# Shaping a nanobody against an EthD family reductase

The target is an EthD family reductase from the Haloarculaceae, possibly one domain of a larger protein. The site combines a helical surface with neighbouring strands and loops.

Target sequence: MYKLVVFLEKQADMTHDEFLEHWHGPHVEMAKEMPNLQKYVTSVPVDPEESMYDGIAELYFESLADAEEAGESDLQEEAIEDSKTFLSQVPADRMFVEPIVQLDETE

Starting nanobody: QVQLVESGGGLVQAGGSLRLSCAASGSVSNLFRRGWYRQAPGKQRELVAAINSAGSITYADSVKGRFTLSRDNAKNTVYLQMNSLKPEDTAVYYCNVGLWGEYWGQGTQVTVSS

Here is the predicted structure of the unmutated complex.
């Protein structure tokens, strides 16, 4: 299991609400179509005014090959182009990681 | 861990040429995207050129015909030949590699004087 973690910074001229409207609206609806995407989680800051980033996106893939196909897809190119409309840095800061569960007491 | 070694930046007069190189180390696949972005003061970082795993190359419109991206997969190295340089090409140039563009070089300054 592999995960792309993306750290989002909104454009300075956008309010937090305008950012969330676009991000969780048309951007997420497009990004859900990413090839081989197994799980997709967005996180919003509990305190947006004090946060280092305006959001986090986490995209999960089963294998490196699946992630490679997704990363080279036309959909990924569309996502990068859409990001230019609402993010201050494109491509956004990101990490591609292998998550290691240390404890899970969720039901 | 991917480590990036960038070289080839500097000061050049308009109309001149520079060749940037970026050598990547680590156990990453040769299928990774590789390329260059640049950022001028007060502007967003922009794509200059990138090559995908299939060997297809994308150039920014502002550099087409003047810049040439190439790679040496055996050395995990990508090159940017920059010809006919203009003052508006002045920026910090960043090597960018990885399956998702997740690895960045520290940047190399390119300054084009008129």
């Amino acid at each position: 299991m592999y995960k792309l973690v993306v750290f989002l910074e909104k454009q300075a001229d956008m309010t937090h609400d305008e950012f969330l409207e676009h991000w969780h609206g048309p951007h997420v609806e497009m990004a859900k179509e990413m090839p081989n995407l197994q799980k997709y989680v967005t996180s919003v800051p509990v305190d947006p005014e004090e946060s280092m980033y305006d959001g986090i996106a986490e995209l999960y893939f089963e294998s490196l090959a699946d992630a490679e196909e997704a990363g080279e897809s036309d959909l990924q190119e569309e996502a990068i182009e859409d990001s230019k409309t609402f993010l201050s840095q494109v491509p956004a800061d990101r990490m591609f990681v292998e998550p290691i569960v240390q404890l899970d007491e969720t039901e | 861990q991917v480590q990036l070694v960038e070289s080839g930046g500097g000061l050049v007069q308009a109309g001149g040429s520079l060749r940037l190189s970026c050598a990547a180390s680590g156990s990453v696949s040769n299928l990774f995207r590789r390329g260059w972005y640049r950022q001028a003061p007060g502007k967003q970082r922009e794509l200059v050129a990138a090559i995908n795993s299939a060997g297809s190359i994308t150039y920014a419109d502002s550099v087409k015909g003047r810049f040439t991206l190439s790679r040496d997969n055996a050395k995990n190295t990508v090159y940017l030949q920059m010809n006919s340089l203009k003052p508006e090409d002045t920026a910090v140039y960043y090597c960018n590699v990885g399956l998702w563009g997740e690895y960045w070089g520290q940047g190399t300054q390119v300054t084009v004087s008129s």

Numbering runs sequentially along each chain, without an antibody scheme. Every structure and binding effect we discuss is computed, and none is measured.

At the start, the binder's CDR3 places Trp100 in a largely nonpolar pocket lined by target Leu4, Met34, Phe61, Ala67, Ala70, Gly71, Gln76 and Phe96. Beside it, binder Leu99 rests on target Ala67, Glu68 and Phe96, and binder Glu102 on target Arg94 and Phe96. In CDR2, Ser53 hydrogen-bonds to target Glu72. From the framework, Tyr37 and Trp104 lean on target Pro91, while Gln44 bonds to the target backbone at Leu87 and Ser88.

Each round makes replacements in the best design so far and is judged against it.

## CDR3 and its neighbours

Round 1, N52D/S53E/L99F, ranks lower than the start, which we keep. The variant has no reliable docked position. It puts two acids where CDR2 met target Glu72, so repulsion is plausible, though the bulkier residue at 99 could also contribute.

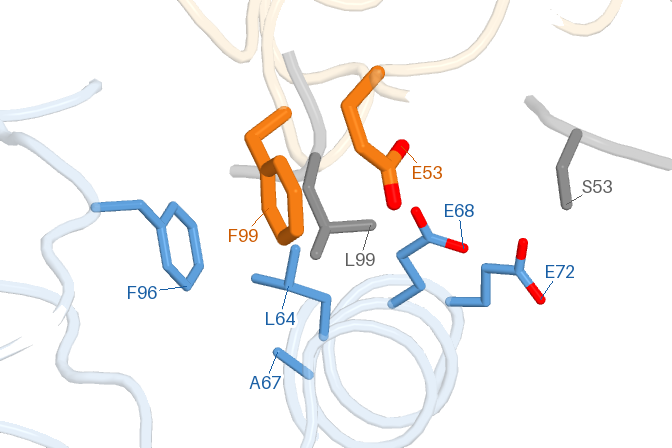
L99F and S53E near target Ala67, Glu68, Glu72 and Phe96, with old side chains gray, new ones orange and target residues blue. Throughout, dashed lines are the polar contacts of just the one model drawn; some don't hold up in repeat predictions, and the text doesn't count them.

Round 2, F32T/L99I/W100F, ranks higher and becomes the best design so far. In CDR1, Thr32 reaches target Glu68 and Glu72, where phenylalanine had no lasting contact. Binder Ile99 keeps leucine's partners. Binder Phe100 stays in the pocket, giving up target Met34 and Gln76 but adding a backbone hydrogen bond to target Arg94. The smaller ring may let the loop settle differently, although the three replacements share the credit.

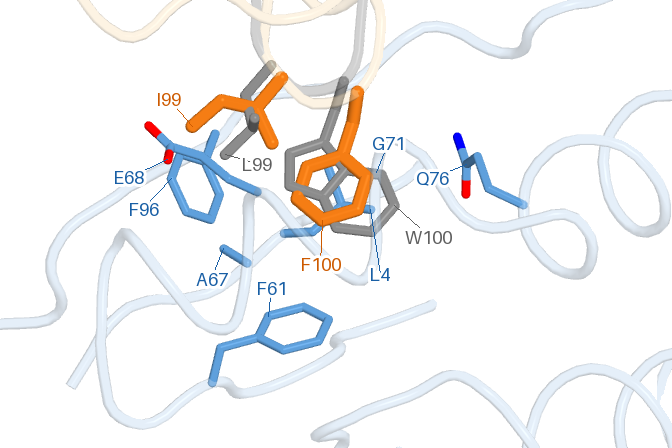
W100F and L99I among target Leu4, Phe61, Ala67, Gln76 and Phe96.

In round 3, N30Y/I99Q/F100S is expected to hurt badly. No dependable complex emerges. Binder Asn30 only grazed target Glu68, so the likelier cause is in CDR3, where polar side chains replace two hydrophobic ones and serine is too small to fill the pocket.

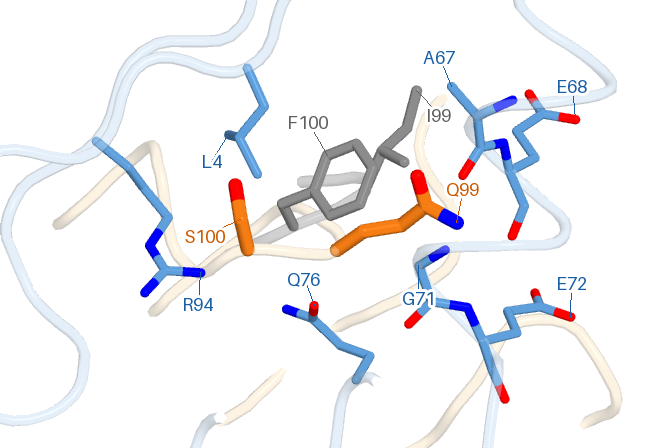
F100S and I99Q, overlaid on the earlier pose, near target Leu4, Ala67, Glu68 and Arg94.

T32I/S53R/F100H, in round 4, ranks far lower. The binder's placement becomes uncertain. Histidine keeps a ring at 100, but a more polar one, perhaps ill suited to target Leu4 and Phe61. Two binder hydroxyls near target Glu72 disappear as well.

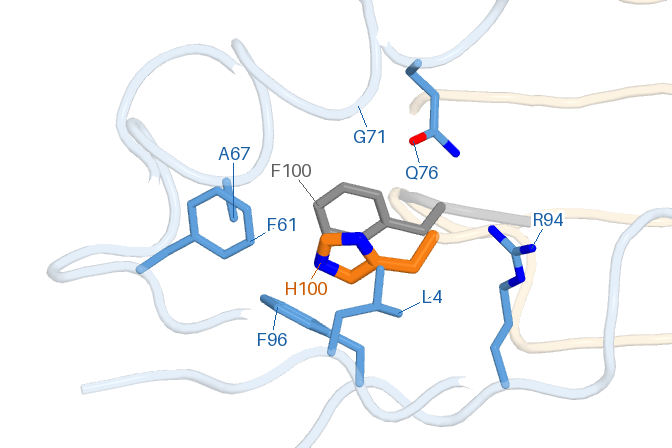
F100H, overlaid on the earlier pose, with target Leu4, Phe61, Ala67 and Phe96.

Round 5 brings I99V/F100V/E102N, which is much inferior by the score. We get no trustworthy pose. Valine keeps 99 and 100 nonpolar but shortens both, suggesting that reach matters too. The shorter residue at 102 may also fall short of target Arg94.

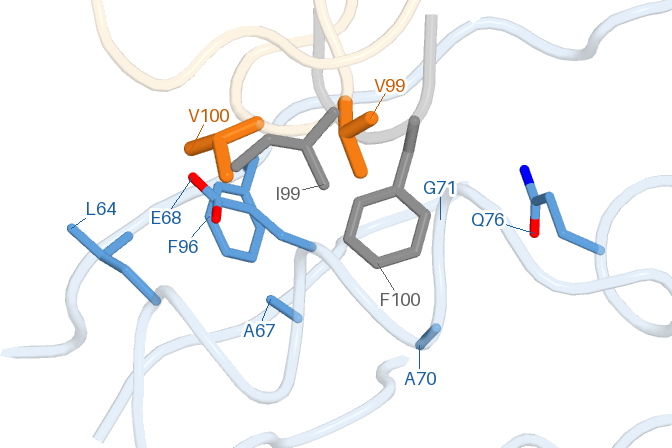
F100V and I99V, overlaid on the earlier pose, beside target Ala67, Ala70, Gly71 and Phe96.

With T32I/I99G/E102D, round 6 also ranks much lower. Docking is unresolved even though binder Phe100 remains. Glycine removes the side chain that covered target Ala67 and Phe96 and may loosen CDR3, but the other replacements alter contact positions too.

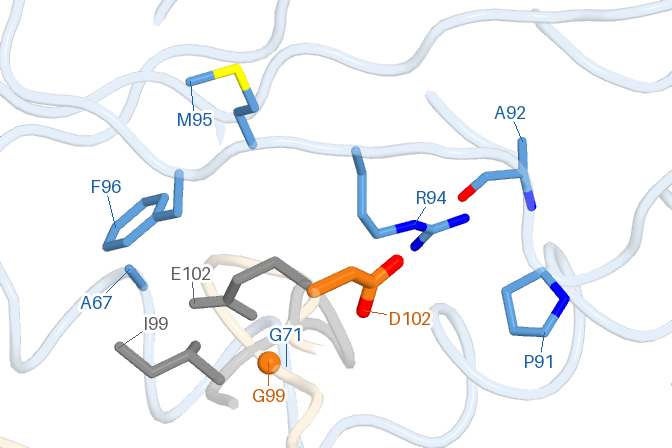
I99G and E102D, overlaid on the earlier pose, near target Ala67, Arg94, Met95 and Phe96.

Round 7 tries I99N/F100E/E102Q, and it is expected to hurt greatly. No convincing arrangement is found. Occupying the pocket would now mean taking a carboxylate out of water and into nonpolar surroundings, which is usually costly. The round 2 design stays.

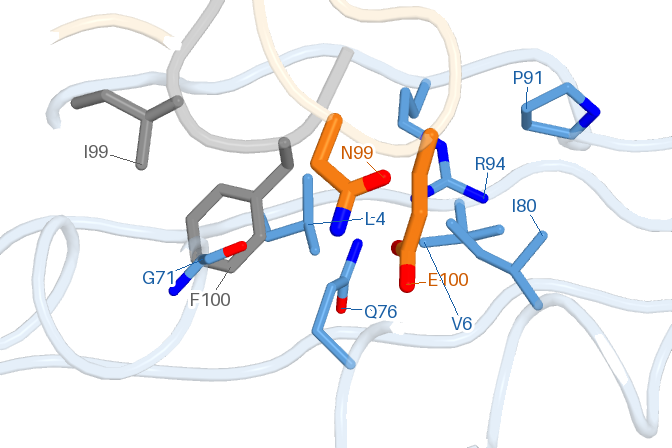
F100E and I99N, overlaid on the earlier pose, with target Leu4, Val6, Gln76 and Arg94.

## CDR1, CDR2 and the helix face

Round 8, T32N/S53I, ranks far lower. The pose becomes unreliable with CDR3 untouched, so the other loops evidently matter. Isoleucine removes the hydroxyl of binder Ser53 and adds branched bulk beside target Glu72, while asparagine may fit against target Glu68 less well than threonine.

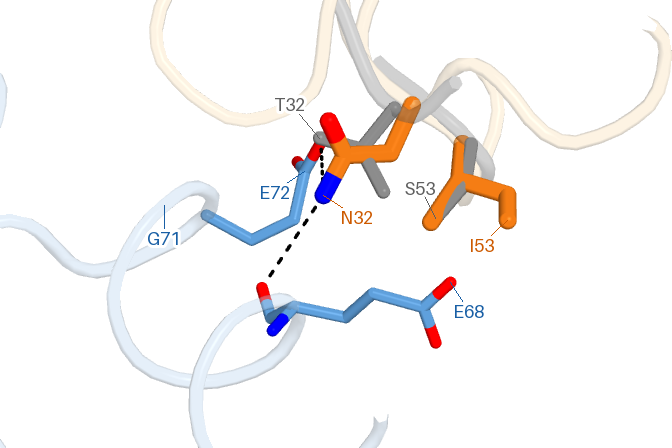
T32N and S53I beside target Glu68, Gly71 and Glu72.

N30I/N52K/E102V, in round 9, is superior by the score, and we carry it forward. Binder Lys52 lies against target Glu72 and hydrogen-bonds to its backbone, whereas asparagine had no stable partner. Binder Val102 adds target Met95 to its contacts with Arg94 and Phe96. Binder Ile30 makes no steady contact.

Nearby, binder Ser53 gains a hydrogen bond to target Glu68, and binder Phe100 trades target Phe96 for Met34 and Gln76. A long, positive side chain by the acidic helix and a nonpolar one on the strand both make chemical sense, but neither is tested alone.

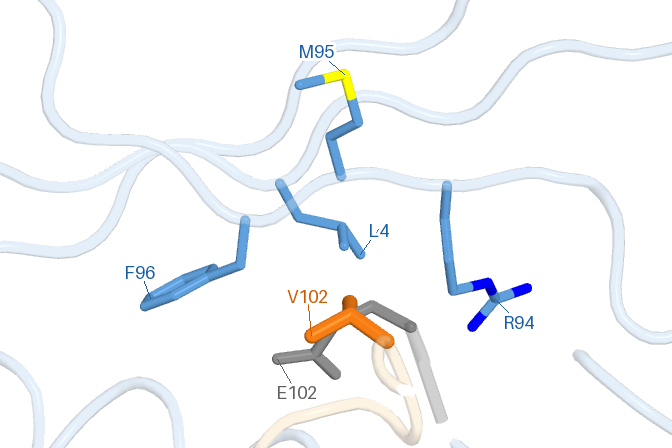
E102V with target Leu4, Arg94, Met95 and Phe96.

Round 10, K52N/I99L, ranks much lower. Both positions revert to their starting residues, and no clear pose survives. The binder gives up lysine's hold on target Glu72 and changes the branching of the side chain that touched target Leu64, Ala67, Glu68 and Phe96. The start docks with both residues, so their effect appears to depend on context.

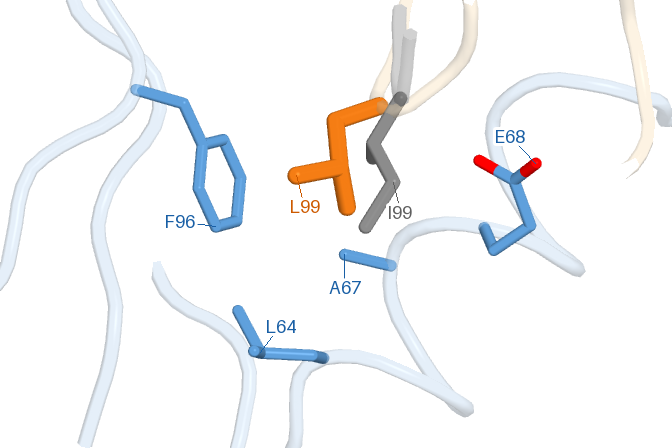
I99L near target Leu64, Ala67, Glu68 and Phe96.

In round 11, R33L/I99W/F100V is expected to do considerable harm. The complex is poorly defined. Moving the aromatic bulk from 100 to 99 may underfill the pocket and crowd its rim. CDR1 also loses a positive charge near target Glu72.

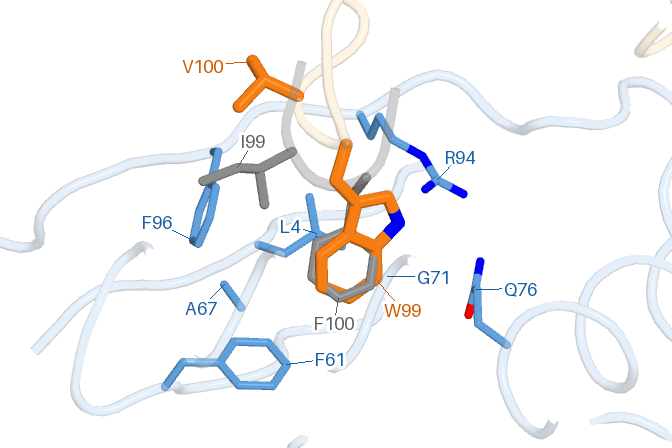
I99W and F100V, overlaid on the earlier pose, among target Leu4, Phe61, Ala67 and Phe96.

Round 12, L31P/R34K/S56E, ranks higher and takes over as the best design so far. Binder Pro31 just brushes target Glu68, while 34 and 56 have no persistent target contact before or after. Proline might stiffen CDR1, but the contacts do not explain the gain.

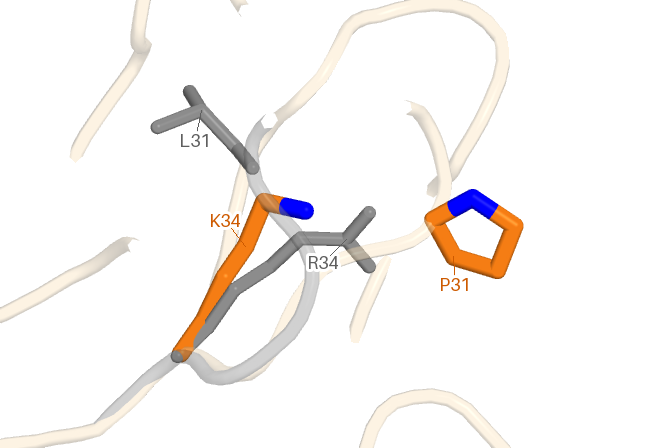
L31P and R34K, with the old binder overlaid on the new pose and no target residue close enough to draw.

V28T/T32D/K52N, in round 13, is inferior by the score. Binder Asp32 puts a negative charge close to target Glu68, which threonine touched lightly. Binder Asn52 still meets target Glu72 but lacks lysine's backbone hydrogen bond. Both changes could contribute, while binder position 28 stays off the interface.

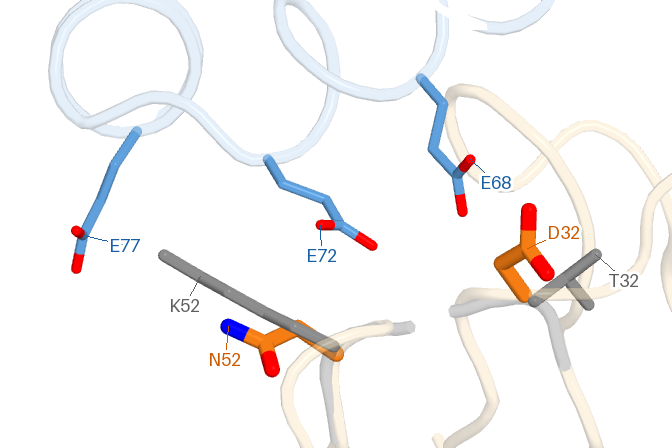
K52N and T32D near target Glu68, Glu72 and Glu77.

## The pocket and its rim

Round 14, R33D/F100Y/V102I, ranks far lower. The binder cannot be placed with confidence. Tyrosine would bring a hydroxyl into the pocket, aspartate reverses a charge near target Glu68 and Glu72, and isoleucine adds bulk against the strand. We cannot separate these effects.

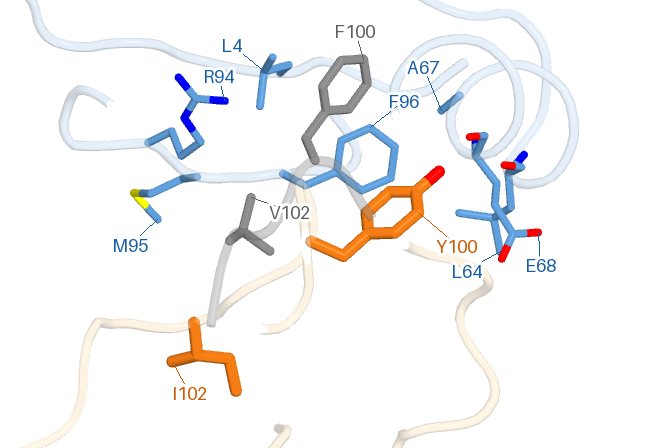
F100Y and V102I, overlaid on the earlier pose, with target Leu4, Ala67, Arg94, Met95 and Phe96.

Round 15, V28I/S53A, is expected to help, and we adopt it. Binder Ala53 loses serine's side-chain hydrogen bond to target Glu72 but keeps the backbone one, so the hydroxyl seems dispensable. Binder Ile28, like valine before it, has no steady contact. Elsewhere, binder Ile30 now meets target Leu64 and binder Arg33 gains a backbone hydrogen bond to target Glu68, while binder Gln44 loses its bond to target Leu87. CDR1 may be sitting more snugly against the helix.

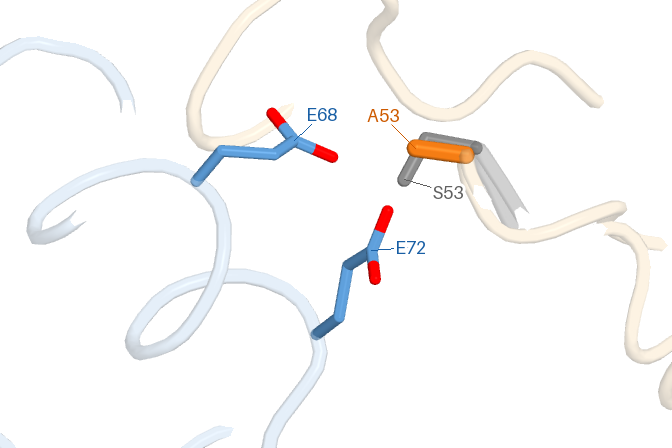
S53A beside target Glu68 and Glu72.

For round 16, K52R/A53Y/V102Q ranks much lower. Binder Arg52 keeps lysine's contacts and adds a salt bridge to target Asp74, and binder Tyr53 keeps the backbone bond. But binder Gln102 loses target Met95, and CDR1 loses contacts from Thr32 and Arg33 to target Glu68 and Glu72. Although binder Phe100 regains target Phe96, the losses seem to dominate, perhaps because tyrosine displaces CDR1.

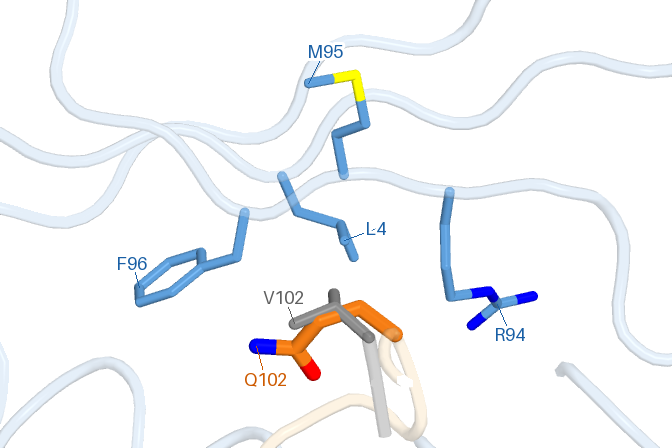
V102Q with target Leu4, Arg94, Met95 and Phe96.

R33E/I99L, in round 17, is far inferior by the score. Binder Glu33 makes backbone hydrogen bonds to target Glu68 and Glu72, but brings its negative charge close to both. Binder Leu99 keeps target Phe96, which binder Phe100 also picks up, but exchanges target Leu64 and Ala67 for Glu68. Repulsion and poorer nonpolar packing are both reasonable explanations.

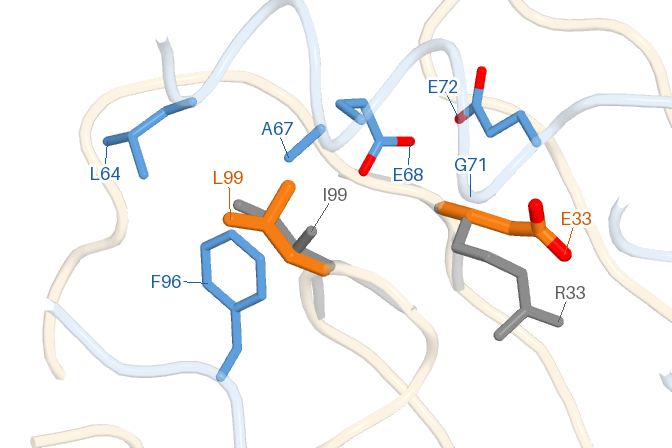
I99L and R33E near target Leu64, Ala67, Glu68, Glu72 and Phe96.

Round 18, I28V/K52R/A53P, is expected to hurt substantially. Binder Arg52 adds a salt bridge to target Glu72, and binder Val28 remains out of contact. Binder Pro53, however, loses the backbone bond to Glu72 and only skims target Glu68. Proline has no amide hydrogen to donate, which may cost more than the salt bridge returns.

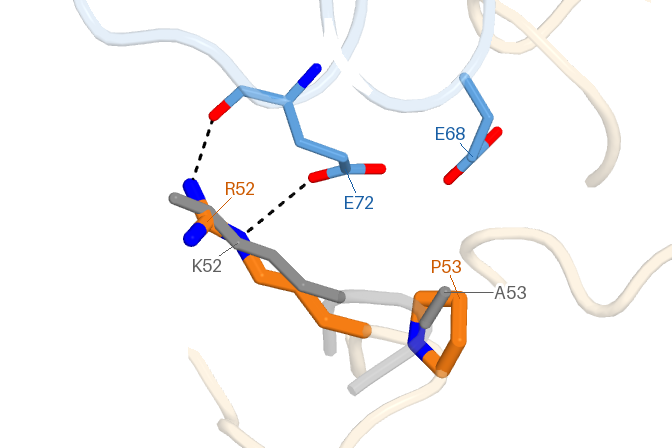
K52R and A53P beside target Glu68 and Glu72.

In round 19, I30L/I99N/F100R ranks far lower. No credible pose is obtained. Arginine offers a charge to the nonpolar pocket, and asparagine removes hydrophobic cover from target Leu64, Ala67 and Phe96. Those changes probably outweigh the modest reshaping at binder position 30.

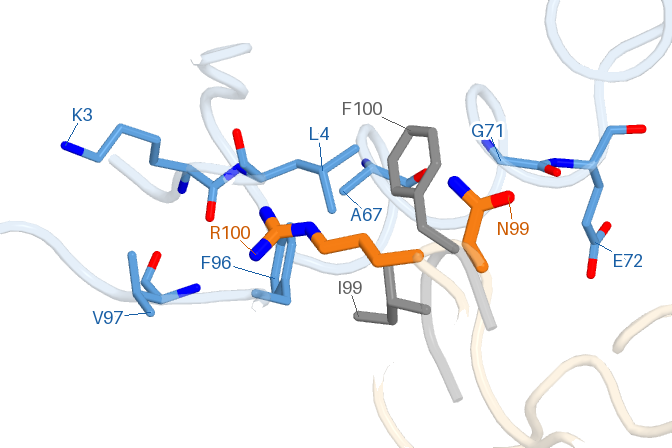
F100R and I99N, overlaid on the earlier pose, near target Leu4, Ala67, Glu72 and Phe96.

## The whole interface

The best design overall comes from round 15 and includes the replacements of rounds 2, 9 and 12. It ranks far higher than the start, and its interface is predicted with confidence.

Final nanobody: QVQLVESGGGLVQAGGSLRLSCAASGSISIPTRKGWYRQAPGKQRELVAAIKAAGEITYADSVKGRFTLSRDNAKNTVYLQMNSLKPEDTAVYYCNVGIFGVYWGQGTQVTVSS

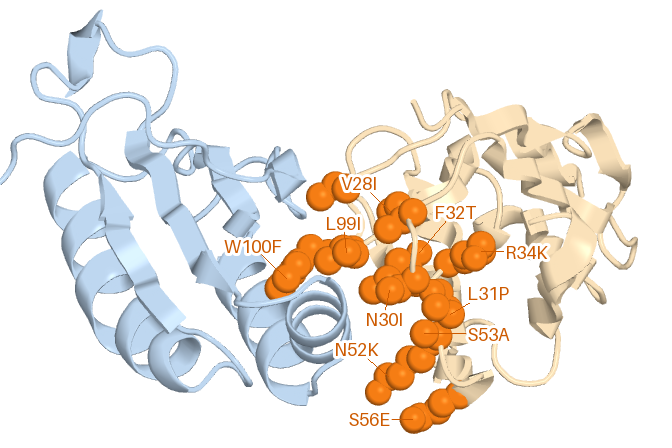
The final complex, with the target pale blue, the binder pale orange and side chains that differ from the start as orange spheres.

So what does this target want? Since the replacements came in groups, these preferences are inferences.

In CDR3, the predictions favor phenylalanine at 100, filling the pocket around target Leu4, Met34 and Phe61. Tryptophan also docks there, but every variant with a small, polar or charged substitute loses its pose. They favor isoleucine at 99, over target Leu64, Ala67 and Phe96, and valine at 102, along the strand from target Arg94 to Phe96.

Facing target Glu68 and Glu72, the favored binder residues are a small, neutral Thr32, positive Arg33 and Lys52, and a small Ala53 with its backbone free to hydrogen-bond. Binder Ile30 adds nonpolar contact with target Leu64, and framework Tyr37 and Trp104 stay against target Pro91.

The predictions argue against acids at binder positions 32, 33, 52 and 53, against bulk or proline at 53, and against gaining a salt bridge at the expense of close packing and backbone hydrogen bonds.